Client: The target is the CRISPR-associated endonuclease Cas2 from Maridesulfovibrio sp.: MYKAPYFISFDITKNKTRRKVWKILKEWNIASQKSASICSLSLRQAQELFGQLQNTIDEDDSLLMARLTSLEKTFARKLIHNEQ

My starting design is a 73-residue minibinder: MLVLFVKSMTVRRVGNVLHVTMETDEDDPDKIDAAGRLLAEALEAFFNENGKKVTVTPRRIGSRVHIRVEFEQ

Computed backbone of the complex, before any changes:
């Protein structure tokens, strides 16, 4: 099972919906702030997580998931672990 | 509403600037611009909450978004 870092960004209007999104993300989250998360996922896990989040957000919400390329692995790790 | 799965986001550092490039399969330039704005806002918030003041400038180039993140003192 091959995992890669994914950057997940969202703009969610309702607090109830935002809390649901964070409950879903907390299993995978390795770095976060109020409206973004970095998660370590296989491709299948990323697709499943994207589907779960898409089914959770409302019509006026926004969701972006992007795979962080391994071209700059050292830098991607610094972005994920920027608190160290 | 924007819902987008992007297969590639590259981050490169040049001095005090991060160059973030997001490759999309999206054809609609308005959606690509919206993705760029969402990502730019998320990056700005992410660094600011970690004590880094940044200026974030998105730009669309075809189906690609380039985001310039400049660190400030």
């Amino acid at each position: 099972m091959y995992k890669a870092p994914y950057f997940i960004s969202f703009d969610i209007t309702k607090n109830k919906t935002r809390r649901k999104v964070w409950k879903i993300l907390k299993e995978w989250n390795i770095a976060s702030q109020k409206s973004a998360s970095i998660c370590s996922l296989s491709l299948r896990q990323a697709q499943e997580l994207f589907g779960q989040l898409q089914n959770t957000i409302d019509e006026d919400d926004s969701l972006l998931m992007a795979r962080l390329t391994s071209l700059e692995k050292t830098f991607a790790r610094k972005l994920i672990h920027n608190e160290q | 509403m924007l819902v987008l799965f992007v297969k590639s986001m590259t981050v490169r550092r040049v001095g005090n600037v991060l160059h973030v490039t997001m490759e999309t399969d999206e054809d609609d330039p308005d959606k690509i611009d919206a993705a760029g704005r969402l990502l730019a806002e998320a990056l700005e918030a992410f660094f600011n909450e970690n004590g880094k003041k940044v200026t974030v400038t998105p730009r669309r180039i075809g189906s690609r978004v380039h985001i310039r993140v400049e660190f400030e003192q």

How does it sit?

Consultant: Its first strand pairs with the target's backbone from Leu63 to Thr69, while its first helix covers target Phe7. All structures and outcomes here are computed predictions, not measurements.

Client: The first step mutates binder Leu2 to Val, Phe5 to His and Phe46 to Met. Leu2 pairs with target Leu63; the rings touch target Phe50 and Ile38, respectively. Would binding strengthen?

Consultant: No, it is predicted to weaken. His5 loses target Ala46, and Met46 shifts toward target Leu79. Histidine may be too polar, though no mutation is isolated.

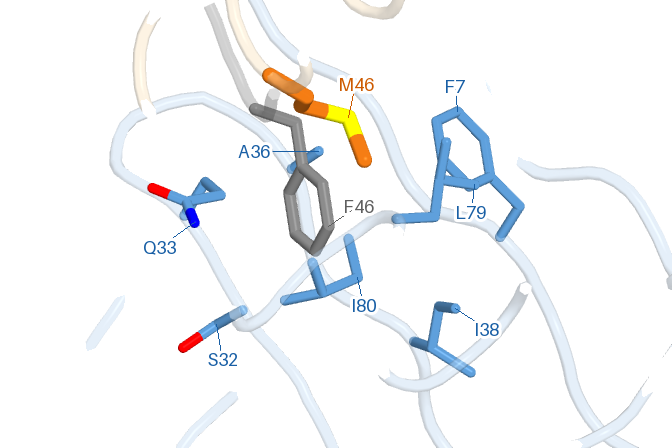
Phe46 to Met near target Phe7 and Leu79, with the old side chain gray, the new orange and target residues blue. Each close-up shows one of several predicted models, with close polar atoms joined by dashes; the text follows the consensus of the predictions, so the two can differ.

Client: Do Met9 to Phe, Arg12 to Tyr and Phe46 to Trp undermine the baseline? The originals lie by target Leu68, Glu72 and Ile38, respectively.

Consultant: Yes, the model says they do. Trp46 gains contacts, but Phe9 loses backbone hydrogen bonds to target Arg67 and Thr69, suggesting disturbed strand pairing.

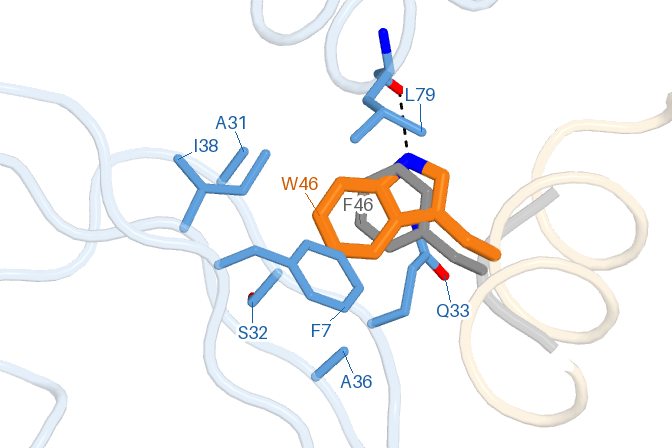
Phe46 to Trp near target Phe7, Ile38 and Leu79.

Client: Do Phe5 to Asn, Arg13 to Lys and Leu18 to Ile sacrifice strength? Phe5 touches target Ala46, Phe50 and Met65; the others touch target Phe75.

Consultant: Yes, predicted strength falls. Asn5 keeps only Phe50, and the other two leave Phe75. Reduced hydrophobic cover is a likely cause.

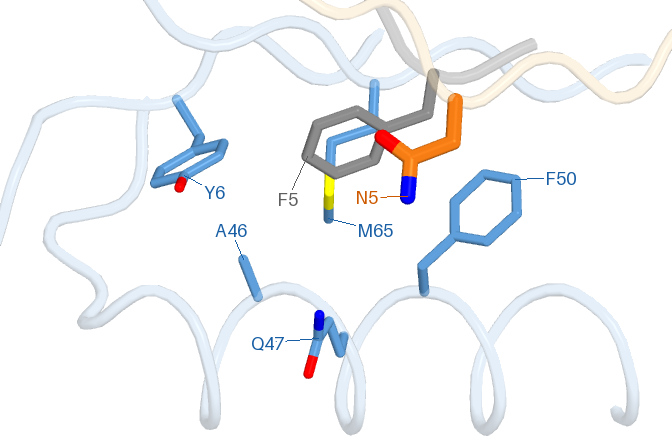
Phe5 to Asn near target Ala46, Phe50 and Met65.

Client: Are Met9 to Leu, Val11 to Ser and Leu38 to His a downgrade? The originals meet target Leu68, Phe75 and Ser62.

Consultant: No, a predicted lateral move. Leu9 preserves the pairing, while Ser11 and His38 hydrogen-bond to target Ser70 and Ser9. Contacts lost elsewhere with target Leu64 may offset that.

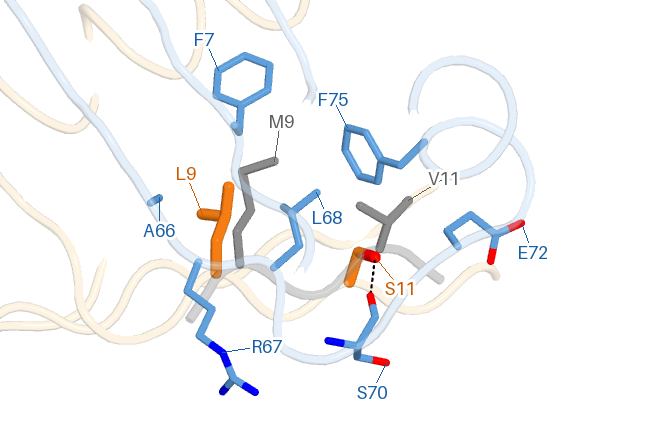
Met9 to Leu and Val11 to Ser near target Leu68, Ser70 and Phe75.

Client: With Arg12 to Ala and Asn50 to Val, does the hold change? The originals only graze target Glu72 and Glu83.

Consultant: Not really, in the model. Neither replacement makes steady contact, so both positions seem peripheral in this design.

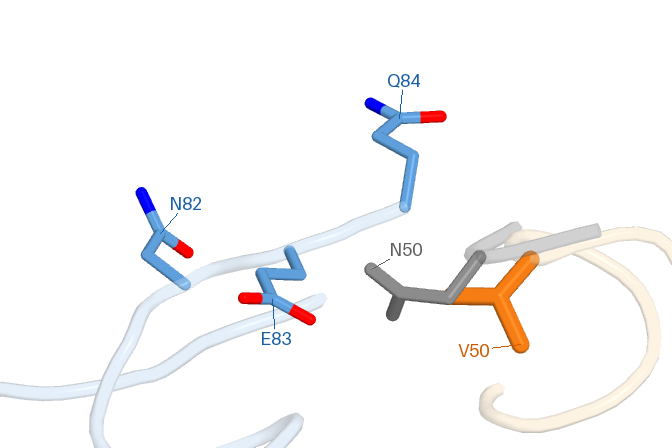
Asn50 to Val near target Asn82 and Glu83.

Client: Suppose we mutate Leu4 to Lys and Glu49 to Tyr, which touch target Leu64 and Gln33. Is the binder poorer?

Consultant: Yes, it is predicted to be. Both retain their contacts, leaving the decline largely unexplained. The starting design remains the baseline.

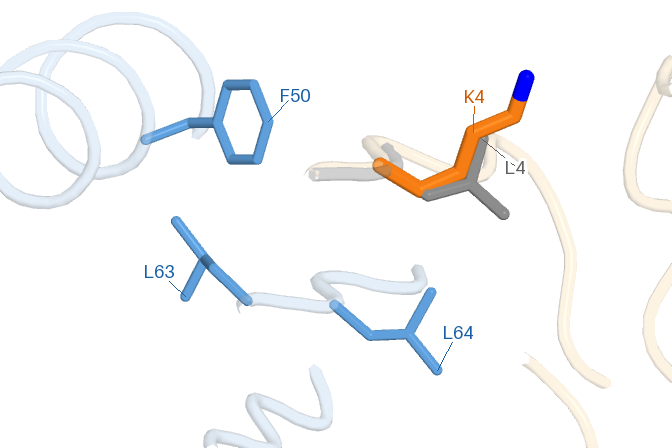
Leu4 to Lys near target Leu63 and Leu64.

Client: Would Leu38 to Tyr and Ala42 to Phe strengthen binding? These helix residues rest against target Ser62 and Phe7.

Consultant: Yes, predicted binding strengthens, and this becomes the baseline. Tyr38 hydrogen-bonds to target Ser9 and the Phe10 backbone, while Phe42 also reaches target Ala36. The larger rings probably fill space together.

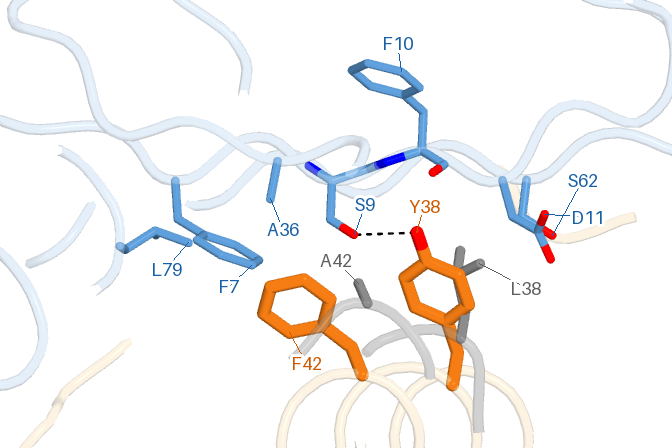
Leu38 to Tyr and Ala42 to Phe near target Ser9, Phe10 and Ala36.

Client: Do Lys7 to Arg, Thr10 to Val and Glu49 to His undermine that? The first two skim target Arg67 and Ser70; Glu49 now forms a salt bridge with target Lys34.

Consultant: Yes, computed binding suffers. Val10 settles against Ser70, but His49 trades the salt bridge for a hydrogen bond, plausibly a poor exchange.

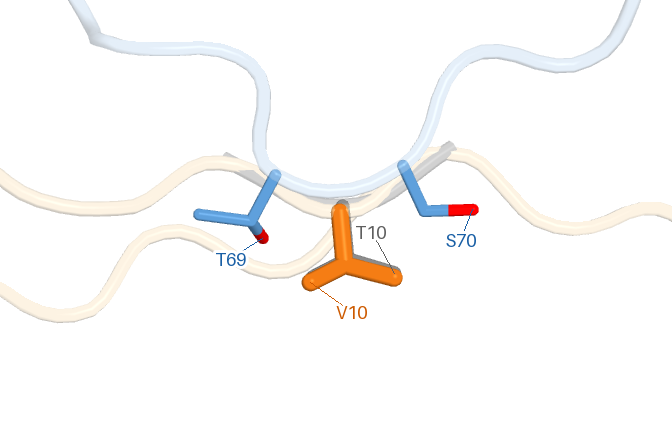
Thr10 to Val near target Thr69 and Ser70.

Client: Do Val3 to Ala, Phe5 to Met and Leu43 to Phe cost strength? The first two touch target Phe50; Leu43 has no steady partner.

Consultant: Yes, predicted strength drops. Phe43 finds target Phe75, but Ala3 leaves Phe50, and Met5 exchanges target Tyr6 for Gln47. Thinner packing around Phe50 may be responsible.

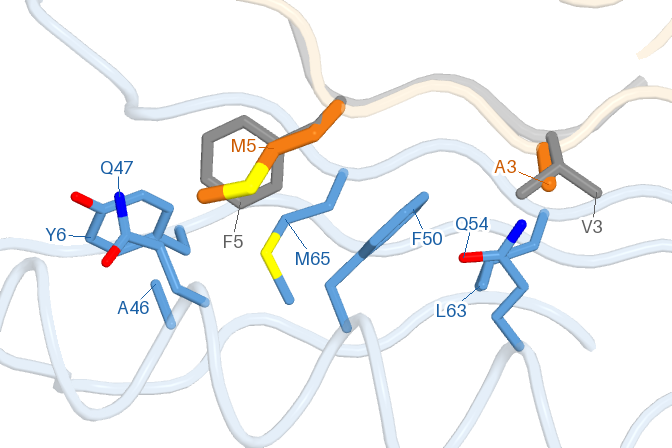
Phe5 to Met and Val3 to Ala near target Phe50 and Gln54.

Client: Is the step with Leu2 to Val, Val11 to Leu and Leu43 to Ile a downgrade? Leu2 pairs with target Leu63, Val11 touches target Phe75, and Leu43 remains unengaged.

Consultant: No, it is modelled as level. Val2 keeps the pairing, Ile43 stays unengaged, and Leu11 moves to target Leu79, apparently an even hydrophobic trade.

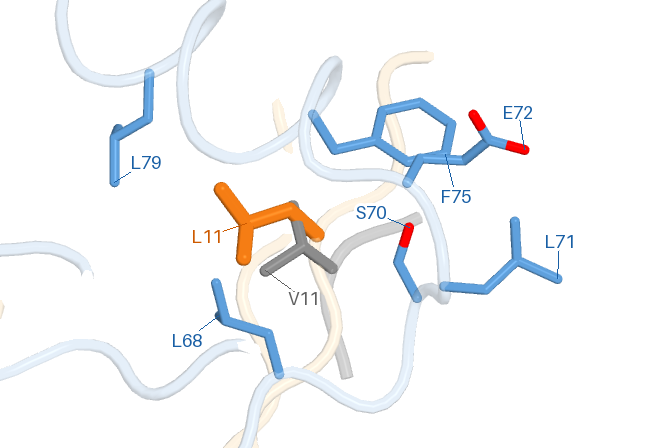
Val11 to Leu near target Phe75 and Leu79.

Client: Do Met1 to Ile, Ser8 to His and Leu39 to His alter the hold? Met1 pairs with target Glu59 and Asp61, Ser8 brushes target Thr69, and Leu39 touches target Phe7.

Consultant: Yes, the predicted hold is far weaker. Ile1 loses those backbone bonds, His8 leans on Thr69, and His39 puts a polar ring against Phe7. Frayed pairing and buried polarity could both contribute.

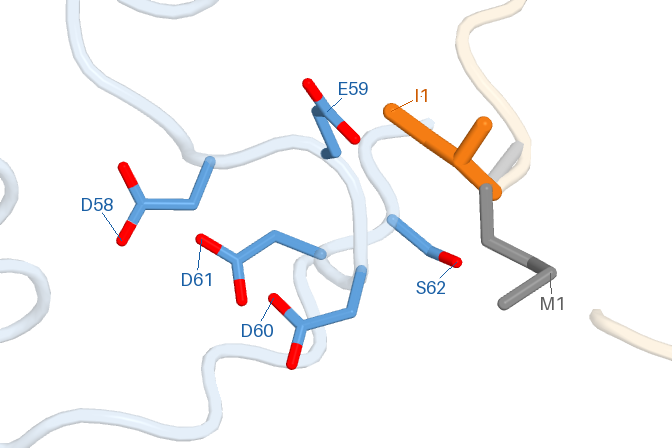
Met1 to Ile near target Glu59 and Asp61.

Client: Suppose we take Thr10 to Ser, Leu18 to Phe and Phe46 to Met. The first two graze target Thr69 and Phe75; Phe46 now touches target Leu79. A poorer binder?

Consultant: No, a better one by prediction, and all three carry forward. Phe18 reaches target Thr74, Phe75 and Lys78, Met46 adds target Gln33, and binder Arg13 forms a salt bridge with target Glu72. Fuller coverage of that helix may explain it.

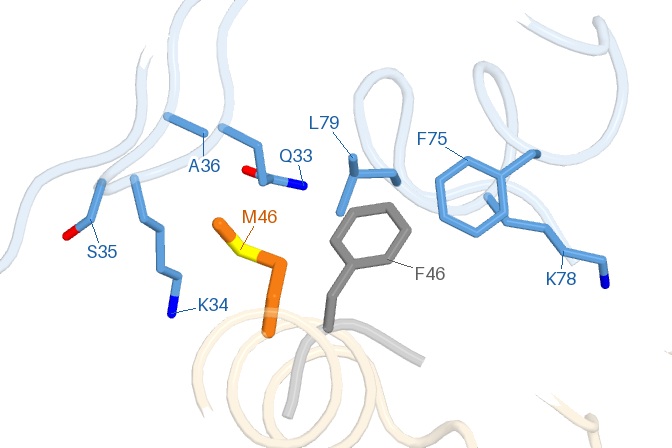
Phe46 to Met near target Gln33 and Leu79.

Client: Would Leu2 to Tyr, Ser10 to Arg and Arg13 to Gln strengthen binding? Leu2 pairs with target Leu63, Ser10 skims target Thr69, and Arg13 makes that bridge.

Consultant: No, predicted binding weakens sharply. Tyr2 and Arg10 keep similar contacts, but target Glu72 loses both the salt bridge and its backbone bond to binder Val11, which probably matters.

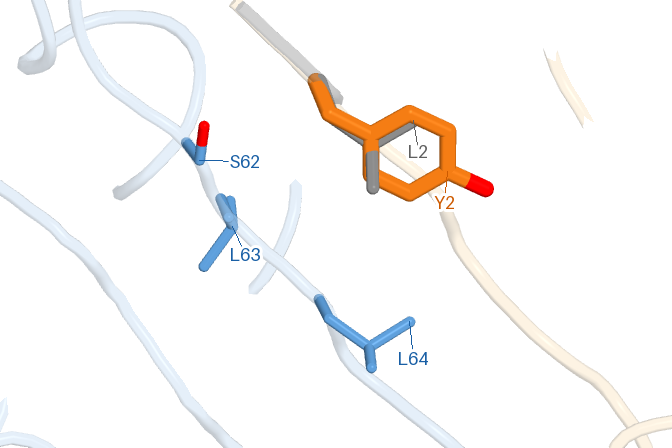
Leu2 to Tyr near target Ser62, Leu63 and Leu64.

Client: Do Val3 to Ala, Ala35 to Gly and Lys52 to Tyr undermine the baseline? Val3 touches target Phe50 and Gln54, Ala35 grazes target Leu64, and Lys52 contacts target Lys78, Asn82 and Glu83.

Consultant: No, they are predicted to build on it, giving a new baseline. Ala3 keeps both partners, Gly35 stays marginal, and Tyr52 keeps only Lys78. Binder Met1 and Leu2 gain backbone bonds to target Glu59 and Asp61, so longer pairing may be the benefit.

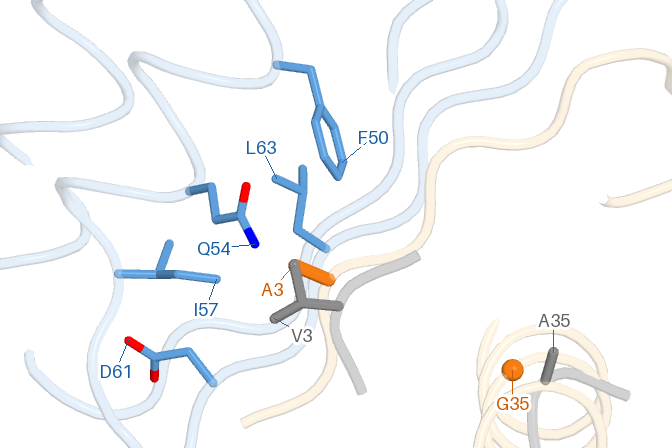
Val3 to Ala and Ala35 to Gly, with target Phe50, Gln54 and Leu63.

Client: Do Ala3 to Asp, Phe5 to Arg and Ser8 to Asp sacrifice strength? The first two cover target Phe50; Ser8 brushes target Arg67.

Consultant: Yes, the predicted loss is large, and no reliable pose emerges. Contacts cannot be read, but burying charges on that hydrophobic patch is probably costly.

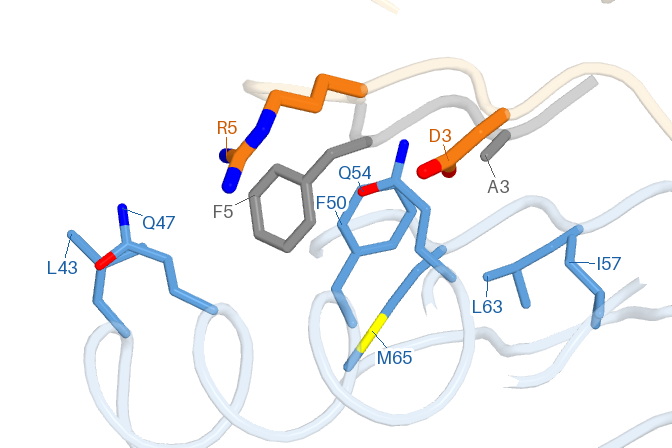
Phe5 to Arg and Ala3 to Asp, laid onto the earlier pose, near target Phe50 and Met65.

Client: Are Met1 to Tyr and Leu4 to Arg a downgrade? Met1 pairs with target Glu59, and Leu4 with target Leu63 and Met65.

Consultant: Yes, a predicted downgrade. Arg4 stays paired, but Tyr1 loses its backbone bond and binder Ala3 leaves target Phe50, suggesting a loosened strand end.

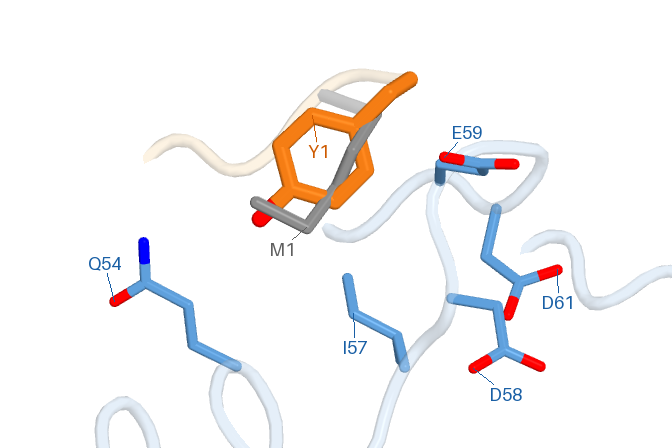
Met1 to Tyr near target Ile57, Asp58 and Glu59.

Client: Do Phe5 to Leu, Tyr38 to Phe and Phe42 to Ile change the hold? Phe5 covers the patch around target Phe50; the others meet target Ser9.

Consultant: Not appreciably, by prediction. Leu5 keeps target Phe50 and Met65, Phe38 packs broadly without hydrogen bonds, and Ile42 makes only glancing contact. The tyrosine hydroxyl therefore looks dispensable.

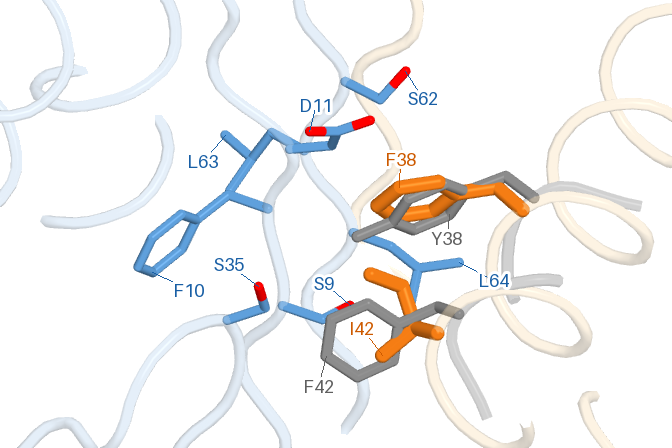
Tyr38 to Phe and Phe42 to Ile near target Ser9, Phe10 and Ser35.

Client: Would Val6 to Ile and Arg12 to Ile make a poorer binder? Val6 touches target Leu64 and Ala66; Arg12 grazes target Glu72.

Consultant: No, it is expected to be about as good. Ile6 keeps the same contacts and Ile12 stays marginal, which likely explains the tie.

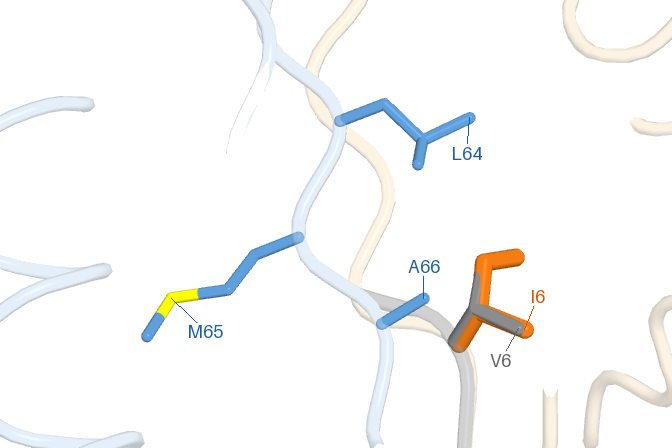
Val6 to Ile near target Leu64, Met65 and Ala66.

Client: Which design is best overall?

Consultant: The one carrying Val3 to Ala, Thr10 to Ser, Leu18 to Phe, Ala35 to Gly, Leu38 to Tyr, Ala42 to Phe, Phe46 to Met and Lys52 to Tyr. It has a confidently modelled interface and is predicted to be far better than the start: MLALFVKSMSVRRVGNVFHVTMETDEDDPDKIDAGGRYLAEFLEAMFNENGYKVTVTPRRIGSRVHIRVEFEQ

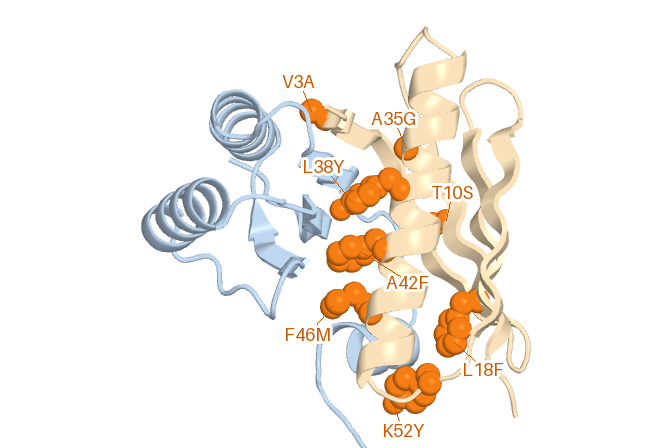
The final complex, target pale blue and binder pale orange, with mutated side chains as orange spheres.

Client: What does this target want from a binder?

Consultant: The predictions favor extended backbone pairing along binder positions 1 to 11, with Met at 1, a small nonpolar residue at 3, Phe or Leu at 5, Val or Ile at 6, and Met or Leu at 9. They also favor Arg13 beside target Glu72, Phe18 against target Phe75, and Tyr or Phe at 38 with a sizeable hydrophobic residue at 42, near target Ser9.

They disfavor polar or charged replacements at binder positions 3, 4, 5 and 39, disrupted pairing, and lost salt bridges. Because the mutations come in groups, each single-position preference remains an inference.